# Designing a nanobody against a CdiI immunity protein

The target is a CdiI immunity protein domain-containing protein from Cyanobacteriota: MTAFLEAFWHGEGIGDGGDLEEALQAYVEVKPDDDDWPAACAAEGAEPRIERFASFEAYLDNEDALEVIPVSAQMIVDALAQRSA

The starting binder is a nanobody (VHH): QVQLVESGGGMVQPGGSLRLSCAASGFTFSYYMMAWVRRAPGKGPEWVSTISASRGTTYYADSVKGRFTISRDNAKNTLYLQMNSLKPEDTALYYCARFGLRPRGLFDEDNAYWGQGTQVTVSS

Folding the sequences together gives this model.
């Protein structure tokens, strides 16, 4: 059973993945390449976070997220480094 | 205005194959998670498959895993469902659906747009 993680930014779902590293790519795939982007993405009011569910079906059935992971600027820095590889 | 138009349904014998298409217009197709939902006679809606917008990750109901393949062509604004090894239990009206901004609650009509559906009938 594949886990489902949804990434949020400014209260909107902006991407998803089957693990944390995949879901974090949402913050770098649709945003400009900018040295300050990790800090801007995590700026006041943006509240980036990732919600993890046991599966996509659990998510569709409105089950509670198993985990809510706040996204920090450092996590986005690390995601940017992986995208560039 | 959002429009989703399904096609490709028909009658096939058990073990046969069909490919469904959904032509999308009225929104930026590449931004949205898309799904197939089916409704069998006398039954409520059943989620079949979903494909994500950003990475093209695919998700399947257990009943169709290994037999159905969801795909999309963002250049053509088209969603597809390849259905192989069809069974009588797959007989249903198949709908293309676009998720809203919060894709939880696919069956909440305020949170998703559905097309008119295309009929698939699997019978001897």
């Amino acid at each position: 059973m594949t886990a489902f993680l949804e990434a949020f930014w400014h209260g909107e779902g902006i991407g998803d993945g089957g693990d944390l590293e995949e879901a974090l790519q949402a913050y770098v795939e649709v945003k400009p390449d900018d040295d300050d982007w990790p800090a801007a993405c995590a700026a006041e009011g943006a509240e980036p976070r990732i919600e993890r569910f046991a599966s996509f079906e659990a998510y569709l059935d409105n089950e509670d997220a198993l985990e809510v992971i706040p996204v920090s600027a450092q996590m986005i820095v690390d995601a940017l480094a992986q995208r560039s590889a | 205005q959002v429009q989703l138009v399904e096609s490709g349904g028909g009658m096939v014998q058990p073990g046969g194959s069909l490919r469904l298409s959904c032509a999308a217009s009225g929104f930026t197709f590449s931004y949205y998670m898309m799904a197939w939902v089916r409704r069998a006679p006398g039954k409520g809606p059943e989620w079949v498959s979903t494909i994500s917008a950003s990475r093209g990750t695919t998700y399947y109901a257990d009943s169709v895993k290994g037999r159905f393949t969801i795909s999309r062509d963002n250049a053509k604004n088209t969603l597809y469902l390849q259905m192989n090894s069809l069974k009588p239990e797959d007989t249903a009206l198949y709908y293309c659906a676009r998720f809203g901004l919060r894709p939880r609650g696919l069956f909440d009509e305020d949170n998703a747009y559905w097309g008119q559906g295309t009929q698939v009938t699997v019978s001897s």

The target site spans strands and helices, mixing acidic residues (Glu6, Asp16, Glu22, Glu51) with hydrophobic ones (Phe4, Phe56, Tyr59, Leu60). Numbering runs sequentially along each chain, not by an antibody scheme. Every structure and binding effect here is computed rather than measured.

## Round 1

When we put G105R into the binder's CDR3, predicted affinity stays about the same. Neither version settles into a reliable position on the target, so there are no contacts to compare. We keep the starting design.

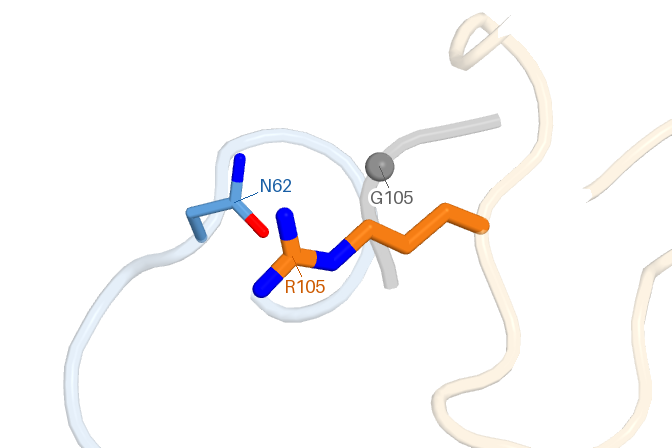
G105R near target Asn62, with the old side chain gray, the new one orange and the target residue blue. Throughout, dashed lines are the polar contacts of just the one model drawn; only those that persist from model to model count as bonds in the text.

## Round 2

As for Y31R, F99H, L101Y and R102G together, the binder is predicted to bind more tightly. It now has a well-defined placement. In CDR3, Tyr101 lies against target Glu6 and the strand from Gly13 to Asp16, hydrogen-bonding to Asp16. The backbone of binder Gly102 bonds to target Glu6 and Tyr59, and binder His99 meets target Phe56. Arg31 in CDR1 only grazes target Glu29. We cannot credit any one substitution, and all four carry forward.

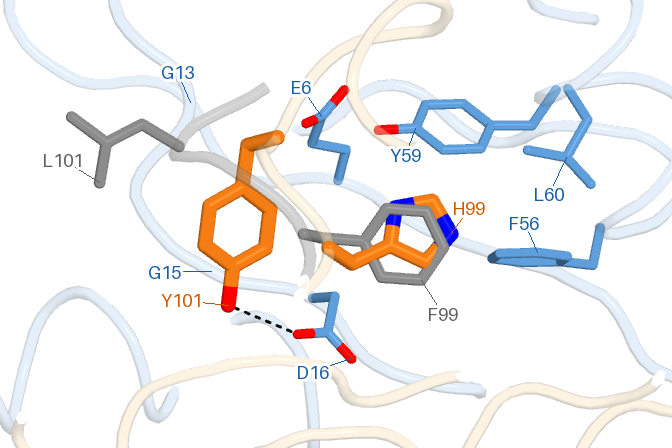
L101Y and F99H near target Glu6, Asp16 and Phe56, with the old binder laid onto the new pose.

## Round 3

The binder is altered by S52Q, Y59F, G102F and P103R, and its predicted grip loosens. Previously, binder Ser52 hydrogen-bonded to target Glu22, and binder Tyr59 to the backbone of target Gly17. The variant has no dependable placement, so we cannot tell which substitution does the harm. None is kept.

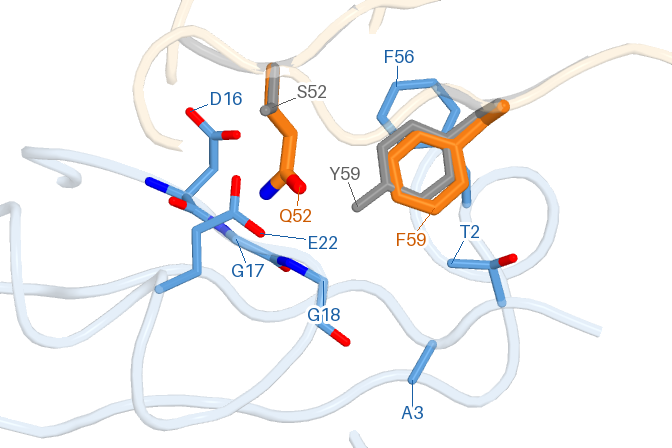
Y59F and S52Q laid onto the earlier pose, near target Gly17, Glu22 and Phe56.

## Round 4

With R55G in CDR2, predicted affinity rises. Binder Arg55 formed a salt bridge with target Glu21 and contacted Glu22, which the glycine only brushes. However, binder Ser54 gains a hydrogen bond to target Glu22, and binder Thr57 gains one to the backbone of target Gly18. Glycine may let the loop seat its small polar groups better, outweighing the salt bridge. R55G carries forward.

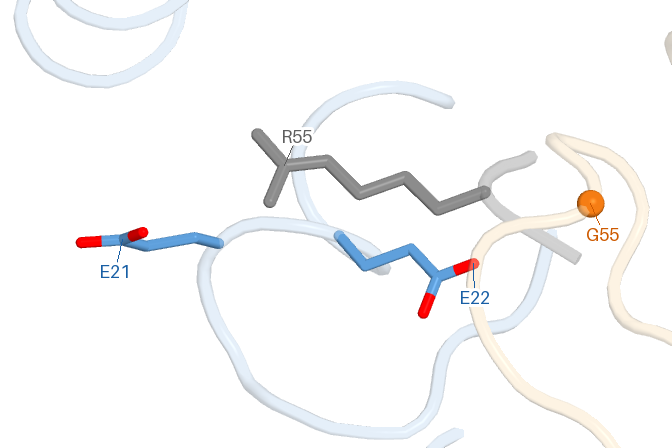
R55G beside target Glu21 and Glu22.

## Round 5

Turning to T57V, the binder is predicted to bind far more loosely. Its Thr57 hydrogen-bonded to target Glu22 and the Gly18 backbone, and with valine no clear binding position emerges. Valine is similar in shape but has a methyl in place of the hydroxyl, which suggests that this polar group matters. Thr57 stays.

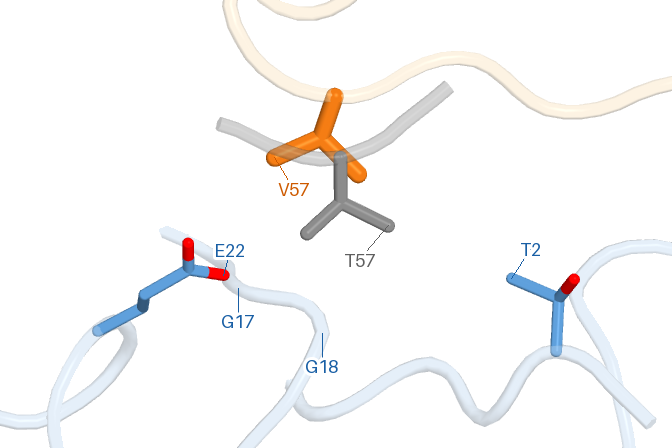
T57V near target Gly17, Gly18 and Glu22.

## Round 6

We alter CDR1 by M33K, and the modelled grip loosens. Binder Met33 rested against target Phe4, Asp16 and Tyr59. Lysine keeps the first two contacts and adds a salt bridge to target Glu6, but binder Tyr101 loses its hold on target Asp16. The new charge pair apparently fails to repay that disturbance, so we keep methionine.

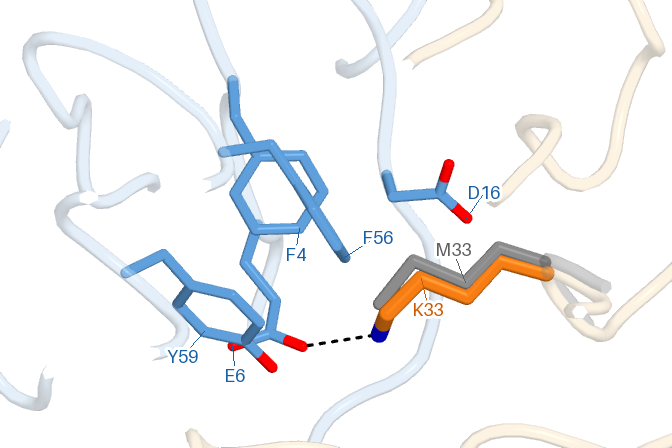
M33K among target Phe4, Glu6, Asp16 and Tyr59.

## Round 7

When G100N, P103Y and D110G enter CDR3, predicted affinity rises. Binder Asn100 and Gly110 make no lasting target contact. The backbone of binder Tyr103 takes over from Gly102 in bonding to target Tyr59, and binder Arg104 now engages target Phe53 and Tyr59. The gain may come from a reshaped loop, though no substitution is isolated. All three join the best design so far.

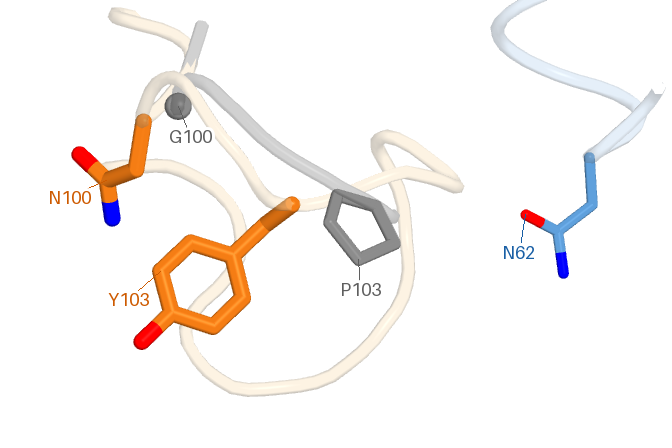
P103Y and G100N near target Asn62.

## Round 8

As for G105R on this binder, it is predicted to bind more tightly. Where glycine skimmed target Leu60, arginine lies against target Asn62. Binder Arg104 also gains a salt bridge to target Glu51, and binder Tyr59 reaches target Ala3. The same substitution made little difference in round 1, so its value evidently depends on the surrounding sequence. This time we keep it.

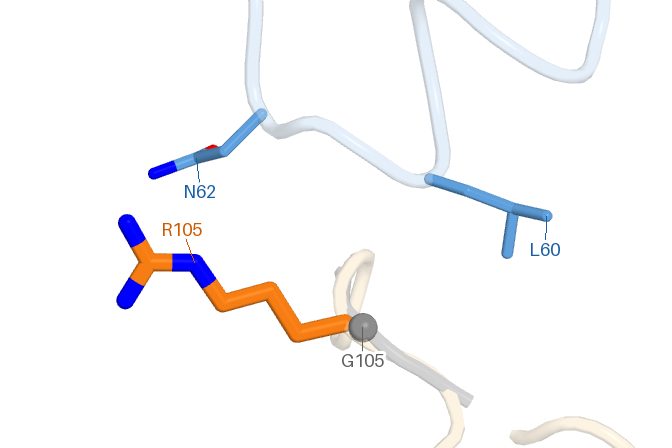
G105R beside target Leu60 and Asn62.

## Round 9

The binder is altered by Y101S, and its predicted grip loosens greatly. Tyrosine covered target Glu6 and Gly13 through Asp16, whereas serine scarcely reaches this surface and makes no bond to Asp16. Glycines leave a strand's backbone exposed, which probably suits a broad, flat ring. Tyrosine stays.

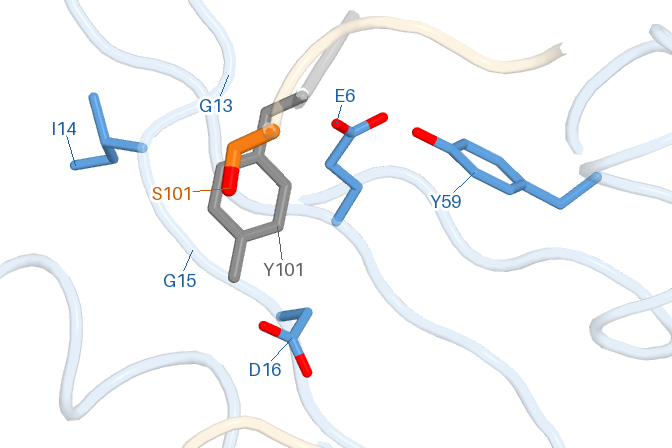
Y101S beside target Glu6 and Gly13 through Asp16.

## Round 10

When we introduce Y103I, predicted affinity falls sharply. Both residues make only glancing contact with target Tyr59, so their contacts do not explain the drop. Isoleucine branches close to the backbone and might constrain the loop unfavorably. We discard it.

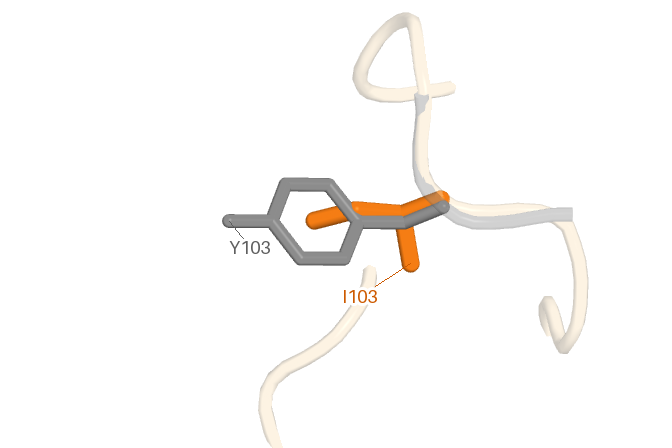
Y103I in the binder's CDR3.

## Round 11

With T50I, R104K and R105W, the binder is expected to bind far more loosely. Binder position 50 still touches target Phe56. Binder Lys104 retains arginine's charge but loses target Glu51, Phe53 and the Glu63 backbone, while binder Trp105 gives up target Asn62. Arginine's flat, multiply bonding tip may be hard to replace, but the three effects cannot be separated. None is kept.

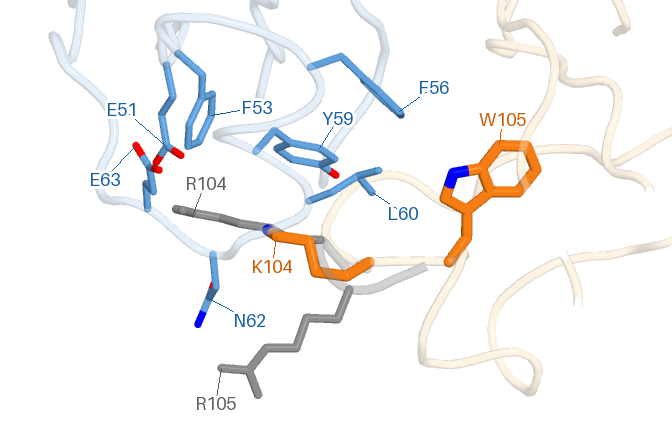
R104K and R105W near target Glu51, Phe53, Asn62 and Glu63.

## Round 12

We alter the binder by G102W, and its computed grip becomes much looser. Tryptophan reaches target Glu12, but the backbone hydrogen bond to target Glu6 disappears, as does the salt bridge from binder Arg104 to target Glu51. Bulk here probably displaces the loop. Glycine stays.

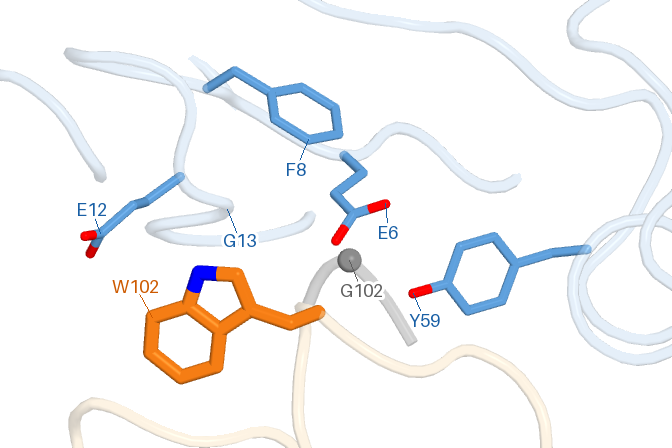
G102W near target Glu6, Phe8 and Glu12.

## Round 13

When Y101F goes into the binder, predicted affinity drops steeply. Phenylalanine covers the same target residues as tyrosine but cannot hydrogen-bond to target Asp16. Since only a hydroxyl is removed, this is good evidence that the bond matters and that a ring alone is insufficient. We retain tyrosine.

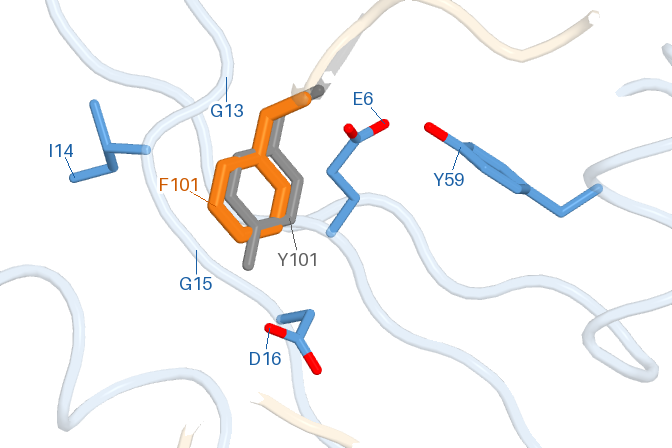
Y101F near target Glu6, Gly15 and Asp16.

## Round 14

In the case of Y103A, the variant is predicted to bind much like the best design so far. Alanine, like tyrosine, just brushes target Tyr59. Binder Arg104 trades its salt bridge with target Glu51 for a hydrogen bond to target Asn62, and binder Gly102 regains its bond to target Tyr59. The ring seems dispensable, so round 10 more likely reflects isoleucine's shape. With no clear gain, tyrosine stays.

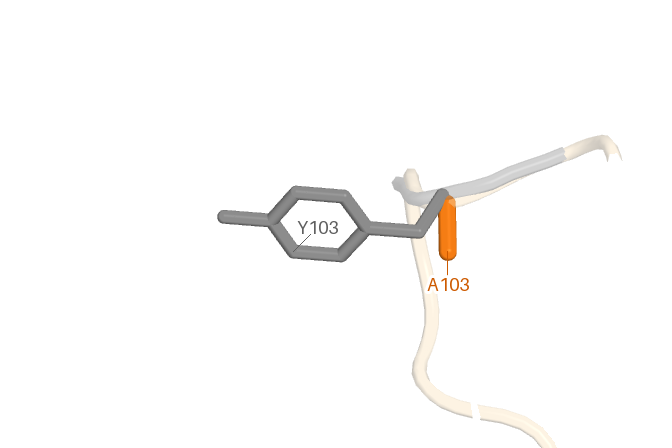
Y103A in the binder's CDR3.

## Round 15

The binder is altered by Y101V, and its modelled grip weakens greatly. Valine still touches target Glu6 and Gly13 through Gly15, but loses Asp16 entirely. Like serine and phenylalanine, it cannot place a hydroxyl at that carboxylate, a plausible common cause. We discard it.

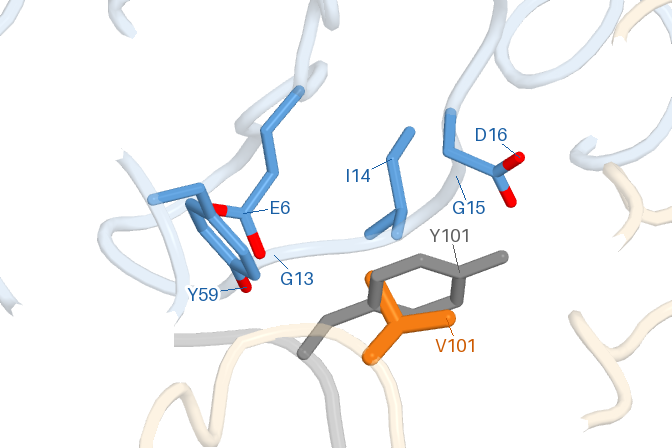
Y101V beside target Glu6 and Gly13 through Asp16.

## Round 16

When we combine T50I, G56Y, Y59I and L106I, predicted affinity falls a long way, and the binder can no longer be placed reliably. Its Gly56 had bonded through the backbone to target Glu22, its Tyr59 had covered target Thr2, Ala3, Phe4 and Phe56, and its Leu106 had met target Leu60. Disturbing any of these could contribute. None of the four is kept.

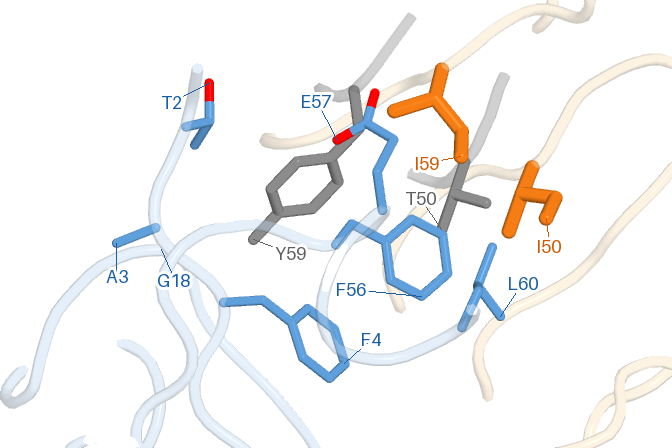
Y59I and T50I near target Thr2, Ala3, Phe4 and Phe56.

## Round 17

With S30K, H99G, Y101E and G102R, the binder is predicted to bind much more loosely. Binder Lys30 gains a salt bridge to target Glu29, but CDR3 loses the contacts of His99 with target Tyr59 and of Tyr101 with target Asp16, plus Gly102's bond to target Glu6. Binder Glu101 also sits near target Glu12, where repulsion is likely. We reject the set.

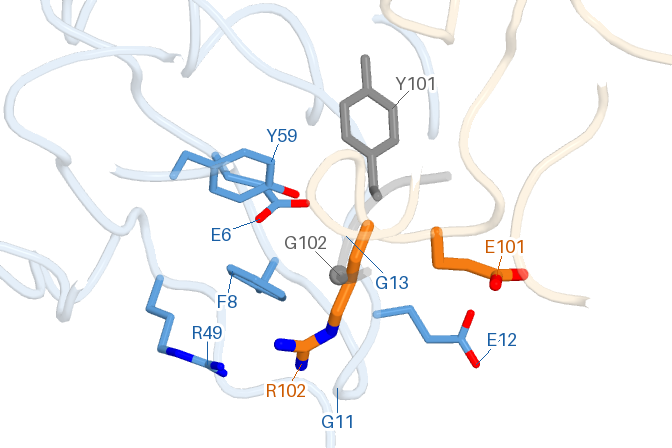
Y101E and G102R near target Glu6, Glu12 and Gly13.

## Round 18

We alter the binder by G56S, Y101F, R104N and R105Y, and its predicted grip slackens greatly. Binder Ser56 still bonds to target Glu22, but binder Phe101 loses target Glu6 and Asp16. Binder Asn104 cannot form the salt bridge to target Glu51, and binder Tyr105 finds no stable partner. Y101F was already costly alone, so the others' share is uncertain. None is kept.

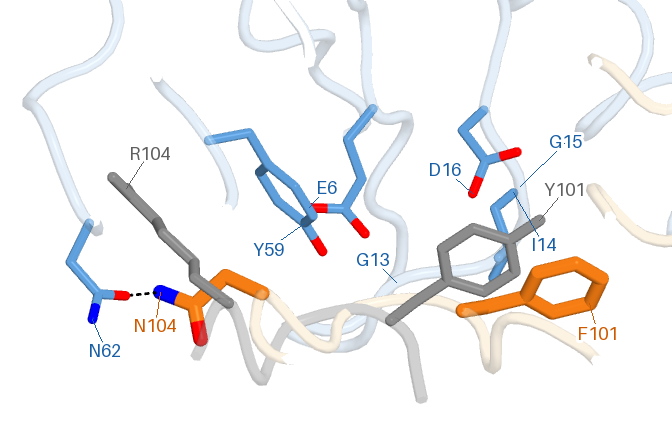
Y101F and R104N near target Glu6, Asp16, Tyr59 and Asn62.

## The resulting design

The best design overall comes from round 8 and is predicted to bind far better than the start. It carries Y31R, R55G, F99H, G100N, L101Y, R102G, P103Y, G105R and D110G.

Its sequence is: QVQLVESGGGMVQPGGSLRLSCAASGFTFSRYMMAWVRRAPGKGPEWVSTISASGGTTYYADSVKGRFTISRDNAKNTLYLQMNSLKPEDTALYYCARHNYGYRRLFDEGNAYWGQGTQVTVSS

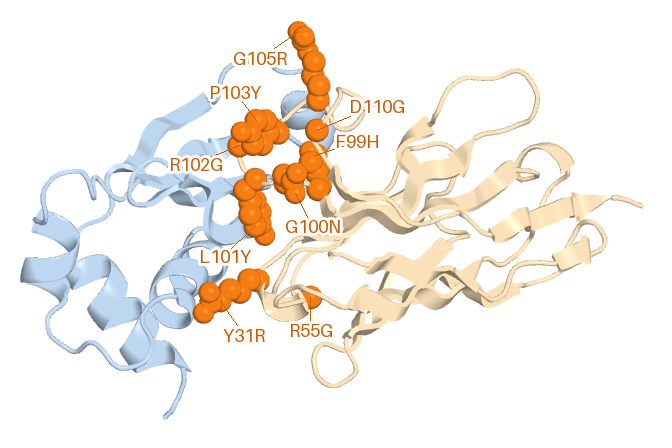
The whole complex, with the target pale blue, the binder pale orange and side chains that differ from the start as orange spheres.

## What this target wants

In CDR3, the predictions favor tyrosine at 101, with its ring on the target's glycine-rich strand and its hydroxyl at target Asp16. They favor glycine at binder position 102, bonding through its backbone to target Glu6, and arginine at 105, against target Asn62. Binder Arg104 reaches target Glu51 and nearby aromatic rings, although it is never changed alone.

In CDR2, they favor glycine at 55 and small polar residues around target Glu22, namely binder Ser52, Ser54 and especially Thr57. Binder Met33, Trp47, Tyr59 and Leu106 supply nonpolar cover for the patch formed by target Phe4, Phe56 and Leu60.

The predictions argue against removing the hydroxyl at binder position 57 or 101, adding bulk at 102, or placing isoleucine at 103 or lysine at 33. Even on this acidic target, they favor preserving well-placed hydrogen bonds over adding a salt bridge at their expense.